Side-chain changes in a nanobody against an XRE family regulator

The target is an XRE family transcriptional regulator from Bacilli.

Target sequence: MNKVNLEYIKSERKSRKLSLQEMADLLGFKNASNYYKYESGEYEFSANHIYTISKAFKKSLKNFFVS

Starting nanobody, numbered sequentially along its chain: QVQLVESGGGLVQAGGSLRLSCAVSGRTGFIWSMGWFRQAPGKEREFVATIDLVEDSTLYADSVKGRFTISRDTAKNMVFLQMNSLKIEDTALYYCAVLRGLPYSIRGIFSKIDYWGQGTQVTVSS

In silico complex, binder last:
Amino acid sequence: MNKVNLEYIKSERKSRKLSLQEMADLLGFKNASNYYKYESGEYEFSANHIYTISKAFKKSLKNFFVS
Amino acid sequence: QVQLVESGGGLVQAGGSLRLSCAVSGRTGFIWSMGWFRQAPGKEREFVATIDLVEDSTLYADSVKGRFTISRDTAKNMVFLQMNSLKIEDTALYYCAVLRGLPYSIRGIFSKIDYWGQGTQVTVSS
């Protein structure tokens, strides 16, 4: 099973100039701090989170995993 | 502070058309989705349409499919609702909304609302 590529998510967020709060808004989290726990790897993103991010970034799902 | 201002409501005969506009002002961070909702007298607020601001993906309530079209203008942070073939049952106060996320279905849509507008009245007469 491939791991979620957290560094890819972080780098794509930054390149798009999206704040942590805007990512929280995307995924339905209350605040930036809650989102950050996922981007930092403390919590694991769900499949629905990854699908939503892939749609928002217009990238295929395979980009979000490390093999 | 985010403000949503609807316009374009009014009185129209059945079979007619109206175009509603919604302008977003104040906080100008990225907005993922917007939508239209309506409330007829004595009824609960109901979903009409949404558009995501990434791919322009749309969802419509079954009662308005084929008659209403949601669209947007990214340059002006505006969203529109073109309402054609209006029926008396379309009479309602129409609300613009900013939504969190990118909705894929109508299920749970009210839990996604971040901000509401004040509403614009649409009255369809026979």
């Amino acid at each position: 099973m491939n791991k979620v590529n957290l560094e890819y998510i972080k780098s794509e967020r930054k390149s798009r100039k999206l704040s942590l709060q805007e990512m929280a808004d995307l995924l339905g989290f209350k605040n930036a701090s809650n989102y950050y726990k996922y981007e930092s790897g403390e919590y694991e993103f769900s499949a629905n989170h990854i699908y939503t991010i892939s749609k928002a970034f217009k990238k295929s799902l395979k980009n979000f995993f490390v093999s | 502070q985010v403000q949503l201002v609807e316009s374009g409501g009014g009185l129209v005969q059945a079979g007619g058309s109206l175009r509603l506009s919604c302008a977003v002002s104040g906080r100008t961070g990225f907005i993922w989705s917007m939508g239209w909702f309506r409330q007829a007298p004595g009824k609960e607020r109901e979903f009409v349409a949404t558009i995501d601001l990434v791919e322009d993906s749309t969802l419509y309530a079954d009662s308005v499919k084929g008659r209403f079209t949601i669209s947007r203008d990214t340059a002006k942070n505006m969203v529109f609702l073109q309402m054609n073939s209006l029926k008396i049952e379309d009479t309602a106060l129409y609300y613009c909304a900013v939504l969190r996320g990118l909705p894929y279905s109508i299920r749970g849509i009210f839990s996604k609302i971040d901000y509401w507008g004040q509403g614009t009245q649409v009255t369809v007469s026979s």

All structures and outcomes here are computed predictions, unconfirmed by experiment.

1. Problem: What happens when Leu102Phe puts an aromatic ring into the binder's CDR3 loop? Solution: Predicted binding is much weaker. In the starting design, Leu102 rests against target Leu26, Lys55 and Ala56, whereas the mutant cannot be placed reliably on the target. A flat, rigid ring may fit this spot less well than a branched aliphatic chain. The starting design remains the parent, the best design so far, on which the next change is made.

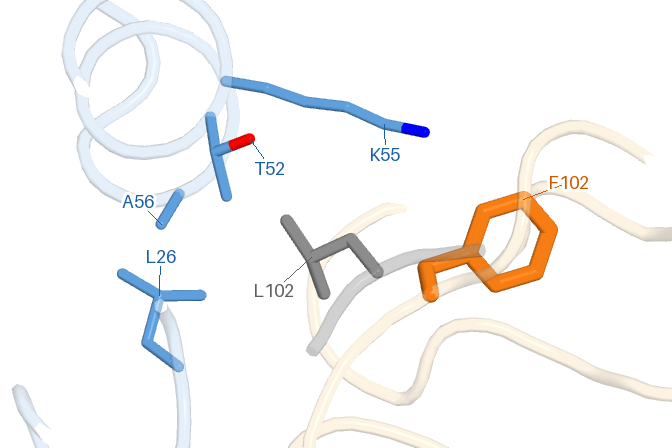
Leu102Phe is overlaid on the parent's pose, with the old side chain gray, the new one orange, and target Leu26, Thr52, Lys55 and Ala56 blue. In every panel, a dashed line is a polar contact in that particular model; the text follows the consensus of the predictions, so the two can differ.

2. Problem: Next door in CDR3, Gly101Gln adds a long polar side chain where there is none. What follows? Solution: The modelled interface deteriorates sharply. Gly101 makes a backbone-to-backbone hydrogen bond with target Asp25, and with glutamine no dependable binding arrangement emerges. Such a close approach may need glycine's small size or backbone freedom, so glycine stays.

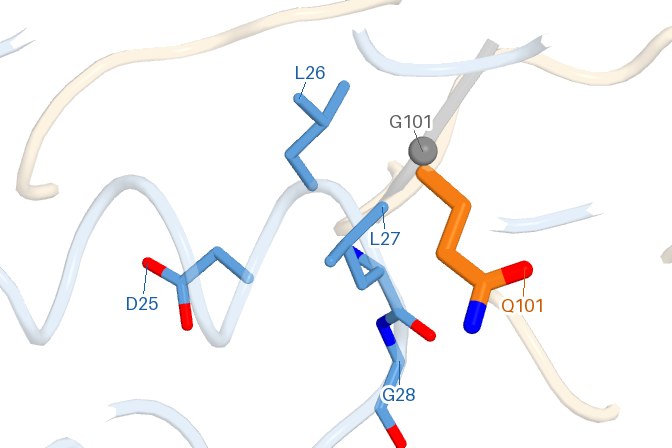
Gly101Gln is overlaid on the parent's pose beside target Asp25, Leu26, Leu27 and Gly28.

3. Problem: What does reversing a CDR3 charge with Asp114Lys do? Solution: It is predicted to strengthen binding. Binder Asp114 lies near target Asp25, placing negative charges close together. Lys114 forms no lasting contact with the target, so the likely benefit is relief of repulsion rather than a new salt bridge. This mutant becomes the parent.

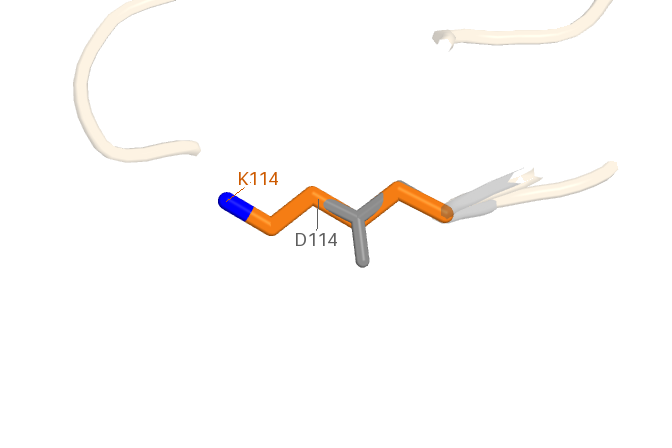
Asp114Lys is shown with the earlier binder overlaid on the mutant's pose and no target residue near enough to draw.

4. Problem: In CDR1, how does Phe30Leu fare, trading a ring for a smaller hydrophobic group? Solution: Predicted binding is about the same. Phe30 lies against target Leu18 and Glu22, and its backbone hydrogen-bonds to Glu22. Leu30 preserves the Glu22 interactions while giving up Leu18, which suggests that the ring's contact there is dispensable. The parent is unchanged.

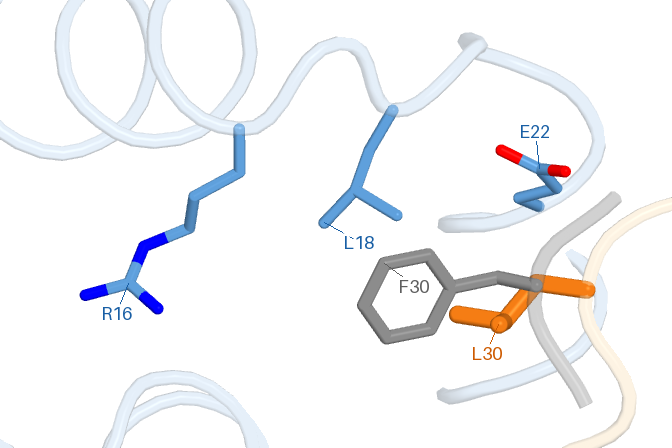
Phe30Leu appears with target Arg16, Leu18 and Glu22.

5. Problem: Leu102Trp brings the largest side chain into CDR3. What is the effect? Solution: The change is predicted to impair binding and is dropped. In the current parent, Leu102 leans on target Leu26, while Trp102 meets target Lys55 and Ala56 instead. These contacts apparently do not make up for the lost hydrophobic fit of leucine against leucine.

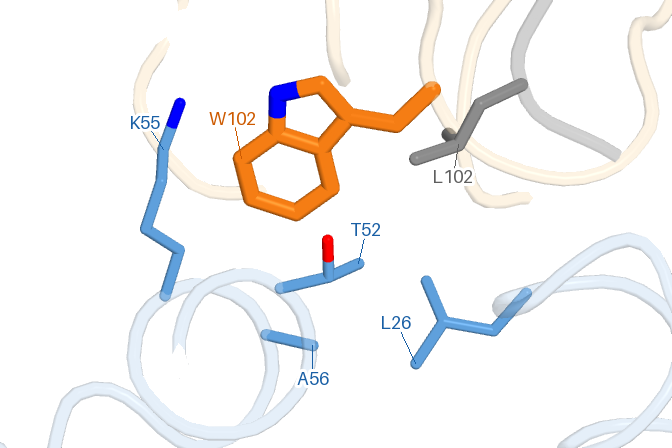
Leu102Trp is shown among target Leu26, Thr52, Lys55 and Ala56.

6. Problem: What if the CDR1 phenylalanine becomes small and polar, as in Phe30Ser? Solution: Predicted binding is weaker. Ser30 still touches and hydrogen-bonds to target Glu22, but lacks the ring's contact with target Leu18. Elsewhere, binder Arg27 gains a salt bridge to Glu22, while binder Leu102 comes away from target Leu26. The lost hydrophobic packing may outweigh the new charge pair, and the parent stands.

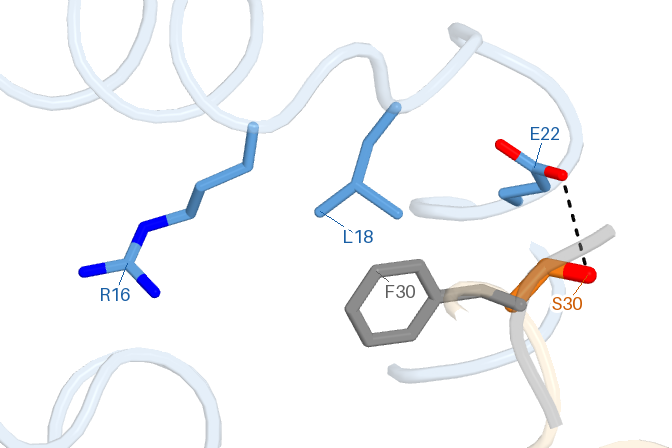
Phe30Ser is drawn beside target Arg16, Leu18 and Glu22.

7. Problem: How does CDR3 respond to the shorter, more polar side chain of Leu102Thr? Solution: The modelled interface deteriorates greatly. The parent's contact with target Leu26 gives way to a complex whose geometry is uncertain. Threonine probably lacks the reach and hydrophobic surface to cover that leucine, and the change is discarded.

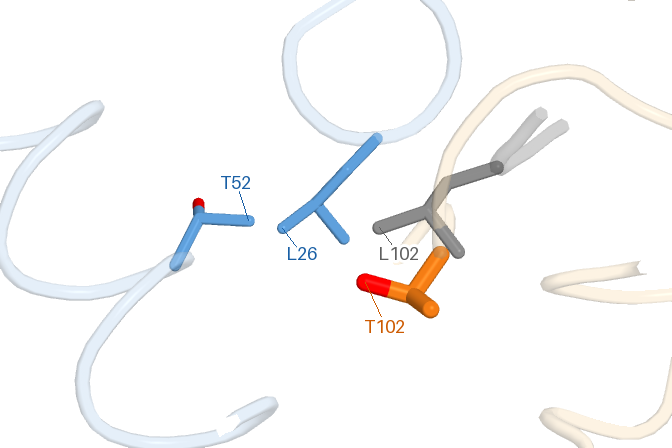
Leu102Thr appears with target Leu26 and Thr52.

8. Problem: Tyr104Trp exchanges one CDR3 aromatic for a larger one. Where does that leave the design? Solution: Predicted binding is essentially unchanged. In the parent, Tyr104 only grazes target Thr52, and Trp104 finds no consistent partner. Neither ring seems to contribute much, and tyrosine is retained.

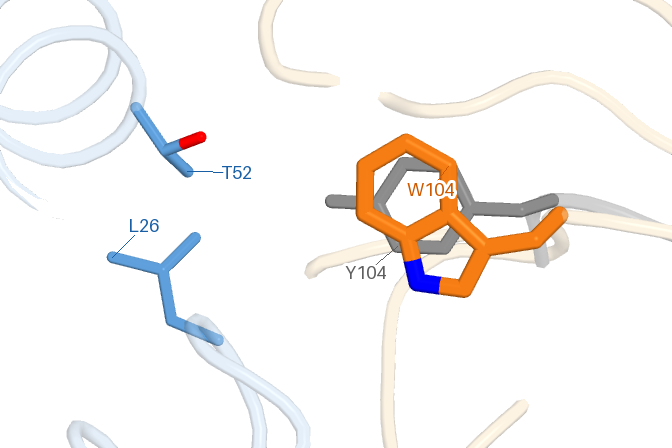
Tyr104Trp is shown near target Leu26 and Thr52.

9. Problem: What comes of Leu102Tyr, which gives CDR3 a ring tipped with a hydroxyl? Solution: It is predicted to weaken binding. Tyr102 keeps leucine's contact with target Leu26 and adds target Thr52, Lys55 and Ala56, while binder Tyr104 gains a hydrogen bond to Thr52. The contacts do not explain the loss, a reminder that touching more of the target need not help. Leucine stays.

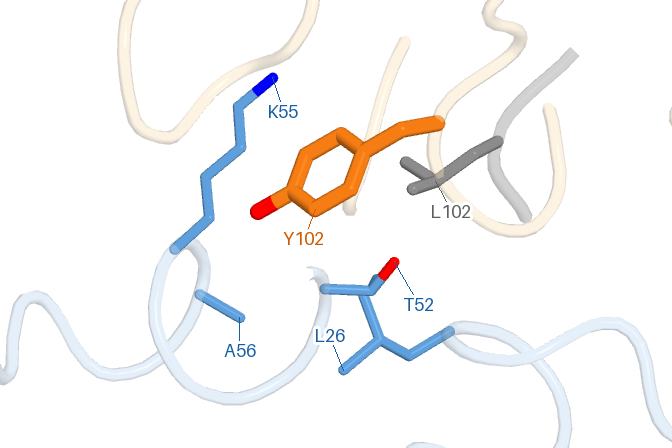
Leu102Tyr is drawn with target Leu26, Thr52, Lys55 and Ala56.

10. Problem: In CDR2, Val54Gln replaces a compact hydrophobic group with a longer amide. What results? Solution: Predicted binding is far weaker. Val54 sits against target Ala56, whereas the mutant has no trustworthy placement. Alanine's methyl group offers an amide nothing to hydrogen-bond with, which may explain the mismatch. The parent keeps valine.

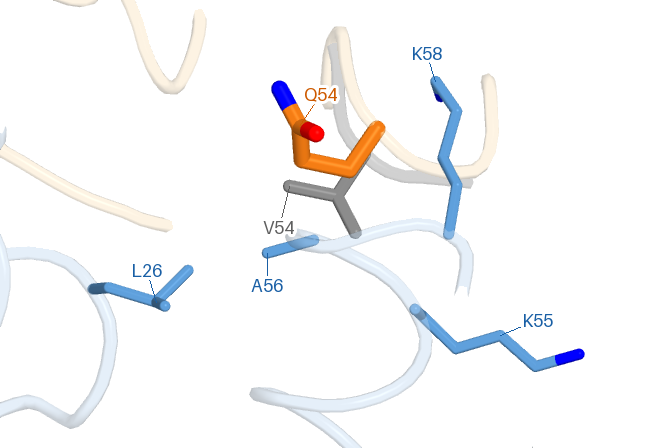
Val54Gln is overlaid on the parent's pose near target Leu26, Lys55, Ala56 and Lys58.

11. Problem: Trp32Phe keeps a CDR1 position aromatic but makes it smaller. How does the mutant compare? Solution: The modelled interface deteriorates. Trp32 nestles among target Leu18, Asp25, Leu26 and Ala56 and hydrogen-bonds to the backbone of target Glu22. With Phe32, the binder's position becomes uncertain. Phenylalanine has less surface and no ring NH to donate, and either shortfall could matter. The change is not kept.

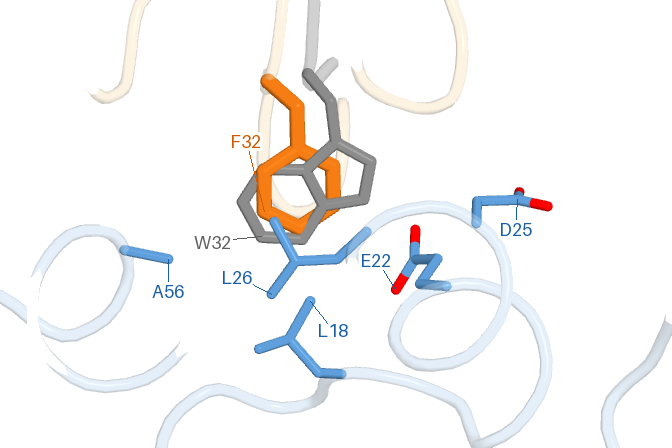
Trp32Phe is shown among target Leu18, Glu22, Asp25, Leu26 and Ala56.

12. Problem: And Trp32Arg, which puts a positively charged hydrogen-bond donor at the same position? Solution: This change is predicted to impair binding severely. Tryptophan's packing and its bond to target Glu22 are replaced by no reliable arrangement at all. Although target Glu22 and Asp25 are acidic, a complementary charge seems a poor substitute for a broad ring against the nearby leucines. Tryptophan remains.

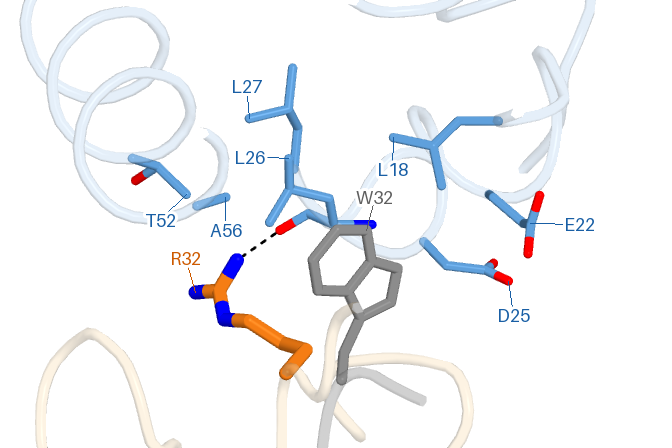
Trp32Arg appears with target residues including Leu18, Glu22, Asp25, Leu26 and Ala56.

13. Problem: What difference does one extra carbon in CDR2 make, with Val54Ile? Solution: The modelled interface is about as good as before. Valine's packing against target Ala56 becomes a light brush with target Lys55, Ala56 and Lys58. Set beside the glutamine result, this suggests that branched hydrophobic character matters more here than exact size. The parent is retained.

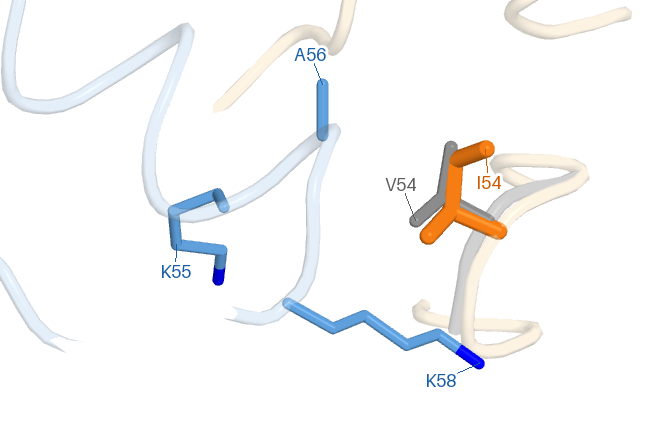
Val54Ile is shown near target Lys55, Ala56 and Lys58, with the earlier binder overlaid on the mutant's pose.

14. Problem: Gly101Ala adds a single methyl group to CDR3. What does that do? Solution: Predicted binding is weaker. In this parent Gly101 only skims target Asp25, yet the alanine mutant cannot be positioned with confidence. So faint a contact hardly explains the loss, and the loop may instead rely on a backbone shape that glycine adopts easily. Glycine is kept.

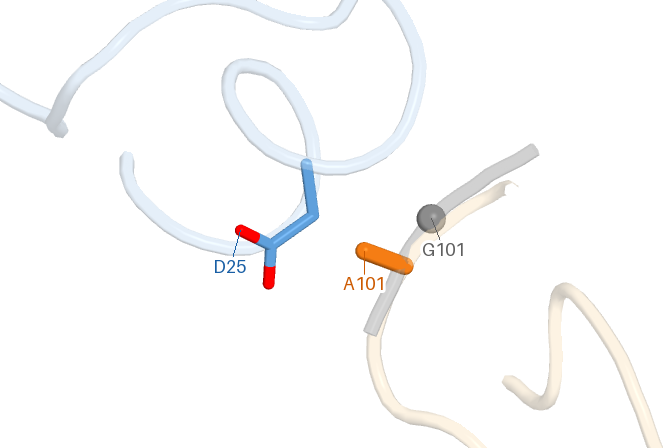
Gly101Ala is drawn beside target Asp25.

15. Problem: What happens when Glu55Asp shortens an acidic side chain in CDR2? Solution: Predicted binding holds roughly level. Either acid makes only marginal contact with the target's Lys55. Binder Asp52 gains a salt bridge to that lysine, and binder Tyr104 a hydrogen bond to target Thr52, but these bring no clear net benefit. The change is not carried forward.

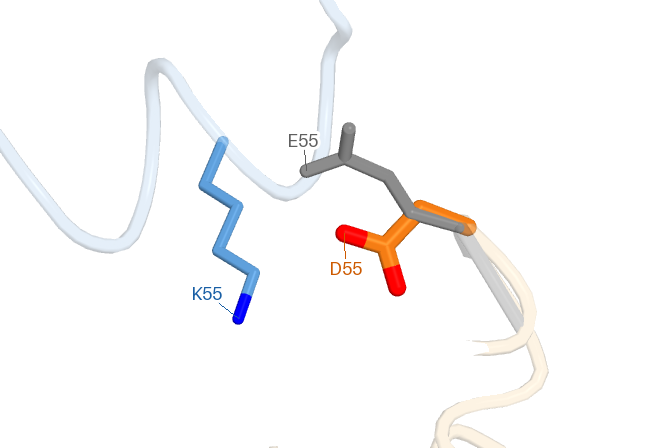
Glu55Asp is shown beside target Lys55, with the earlier binder overlaid on the mutant's pose.

16. Problem: Suppose the same acid becomes an uncharged ring, with Glu55Phe. What then? Solution: The modelled interface improves. Where Glu55 scarcely reaches target Lys55, Phe55 settles against target Tyr51, Thr52 and Lys55. The ring plausibly suits the nonpolar parts of this helix, since even lysine has a long hydrocarbon stem beneath its charge. This mutant, carrying Asp114Lys + Glu55Phe, becomes the parent.

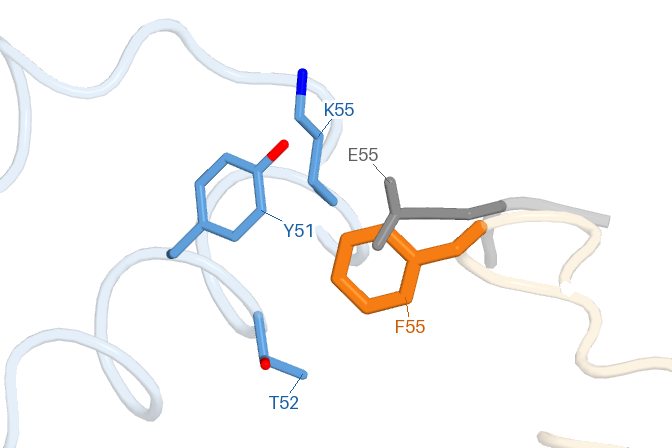
Glu55Phe appears with target Tyr51, Thr52 and Lys55.

17. Problem: What is the effect of removing a CDR1 side chain altogether, with Phe30Gly? Solution: Predicted binding is stronger, and the mutant becomes the parent. Before the change, Phe30 contacts target Arg16, Leu18 and Glu22, with a backbone hydrogen bond to Glu22. Gly30 merely brushes Leu18 and Glu22, but binder Arg27 now forms a salt bridge with Glu22 and a hydrogen bond to the backbone of target Lys17. Glycine may let the loop bring Arg27 into place. The salt bridge alone is unlikely to explain the gain, because Phe30Ser also produces it, on an earlier parent, and is predicted to weaken binding.

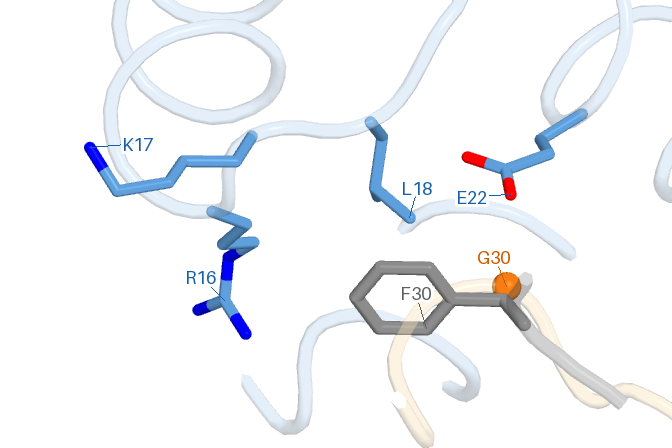
Phe30Gly is drawn with target Arg16, Lys17, Leu18 and Glu22.

18. Problem: How does Gly101Tyr fare, with a large aromatic replacing the CDR3 glycine? Solution: It is predicted to weaken binding, so the parent stands. Tyr101 presses against target Asp25, which Gly101 only just reaches, but the added contact does not pay. As with glutamine and alanine, the cost may lie in losing glycine's compactness or flexibility.

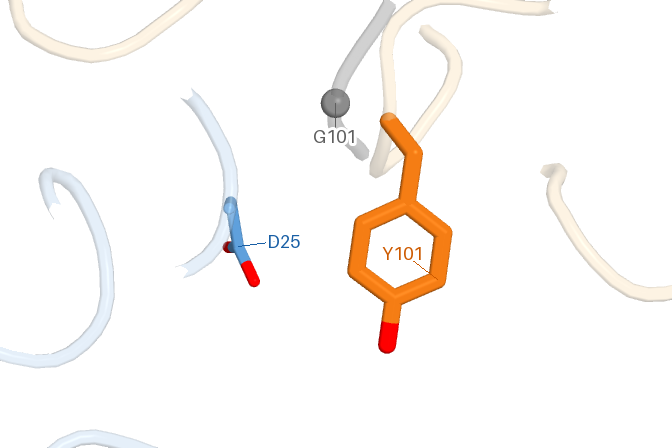
Gly101Tyr is shown beside target Asp25.

The best design overall is Phe30Gly + Glu55Phe + Asp114Lys. Its predicted binding is much stronger than that of the starting nanobody, and its interface is modelled with confidence.

Final sequence: QVQLVESGGGLVQAGGSLRLSCAVSGRTGGIWSMGWFRQAPGKEREFVATIDLVFDSTLYADSVKGRFTISRDTAKNMVFLQMNSLKIEDTALYYCAVLRGLPYSIRGIFSKIKYWGQGTQVTVSS

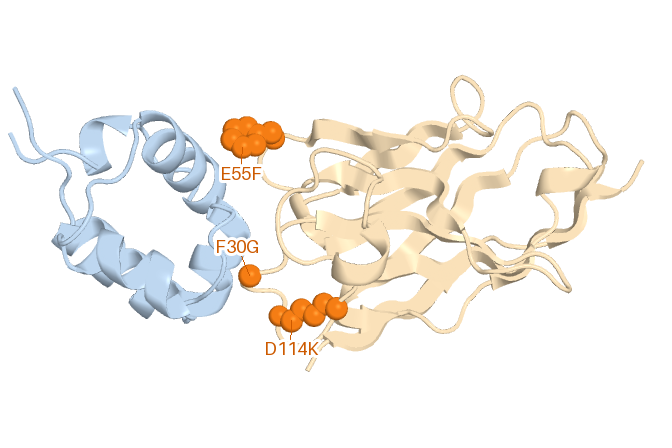
The whole final complex is shown with the target pale blue, the binder pale orange and the side chains that differ from the start as orange spheres.

What, then, does this target want from a binder? The predictions favor hydrophobic packing on its helices, supported by well-placed polar contacts. Binder Trp32 supplies a broad ring against target Leu18, Asp25, Leu26 and Ala56, along with a hydrogen bond to the Glu22 backbone. Leucine is preferred at binder position 102, against target Leu26. A branched hydrophobic residue suits binder position 54, by target Lys55 and Ala56, and phenylalanine suits binder position 55, across target Tyr51, Thr52 and Lys55. Near the target's acidic residues, binder Arg100 lies against Asp25, while glycine at binder position 30 appears to help Arg27 reach target Glu22 and the Lys17 backbone.

The predictions disfavor an acid at binder position 114, near target Asp25, and every replacement tried for binder Trp32, Gly101 or Leu102. They also argue against glutamine at binder position 54 and serine at 30, and against adding bulk merely to touch more of the target.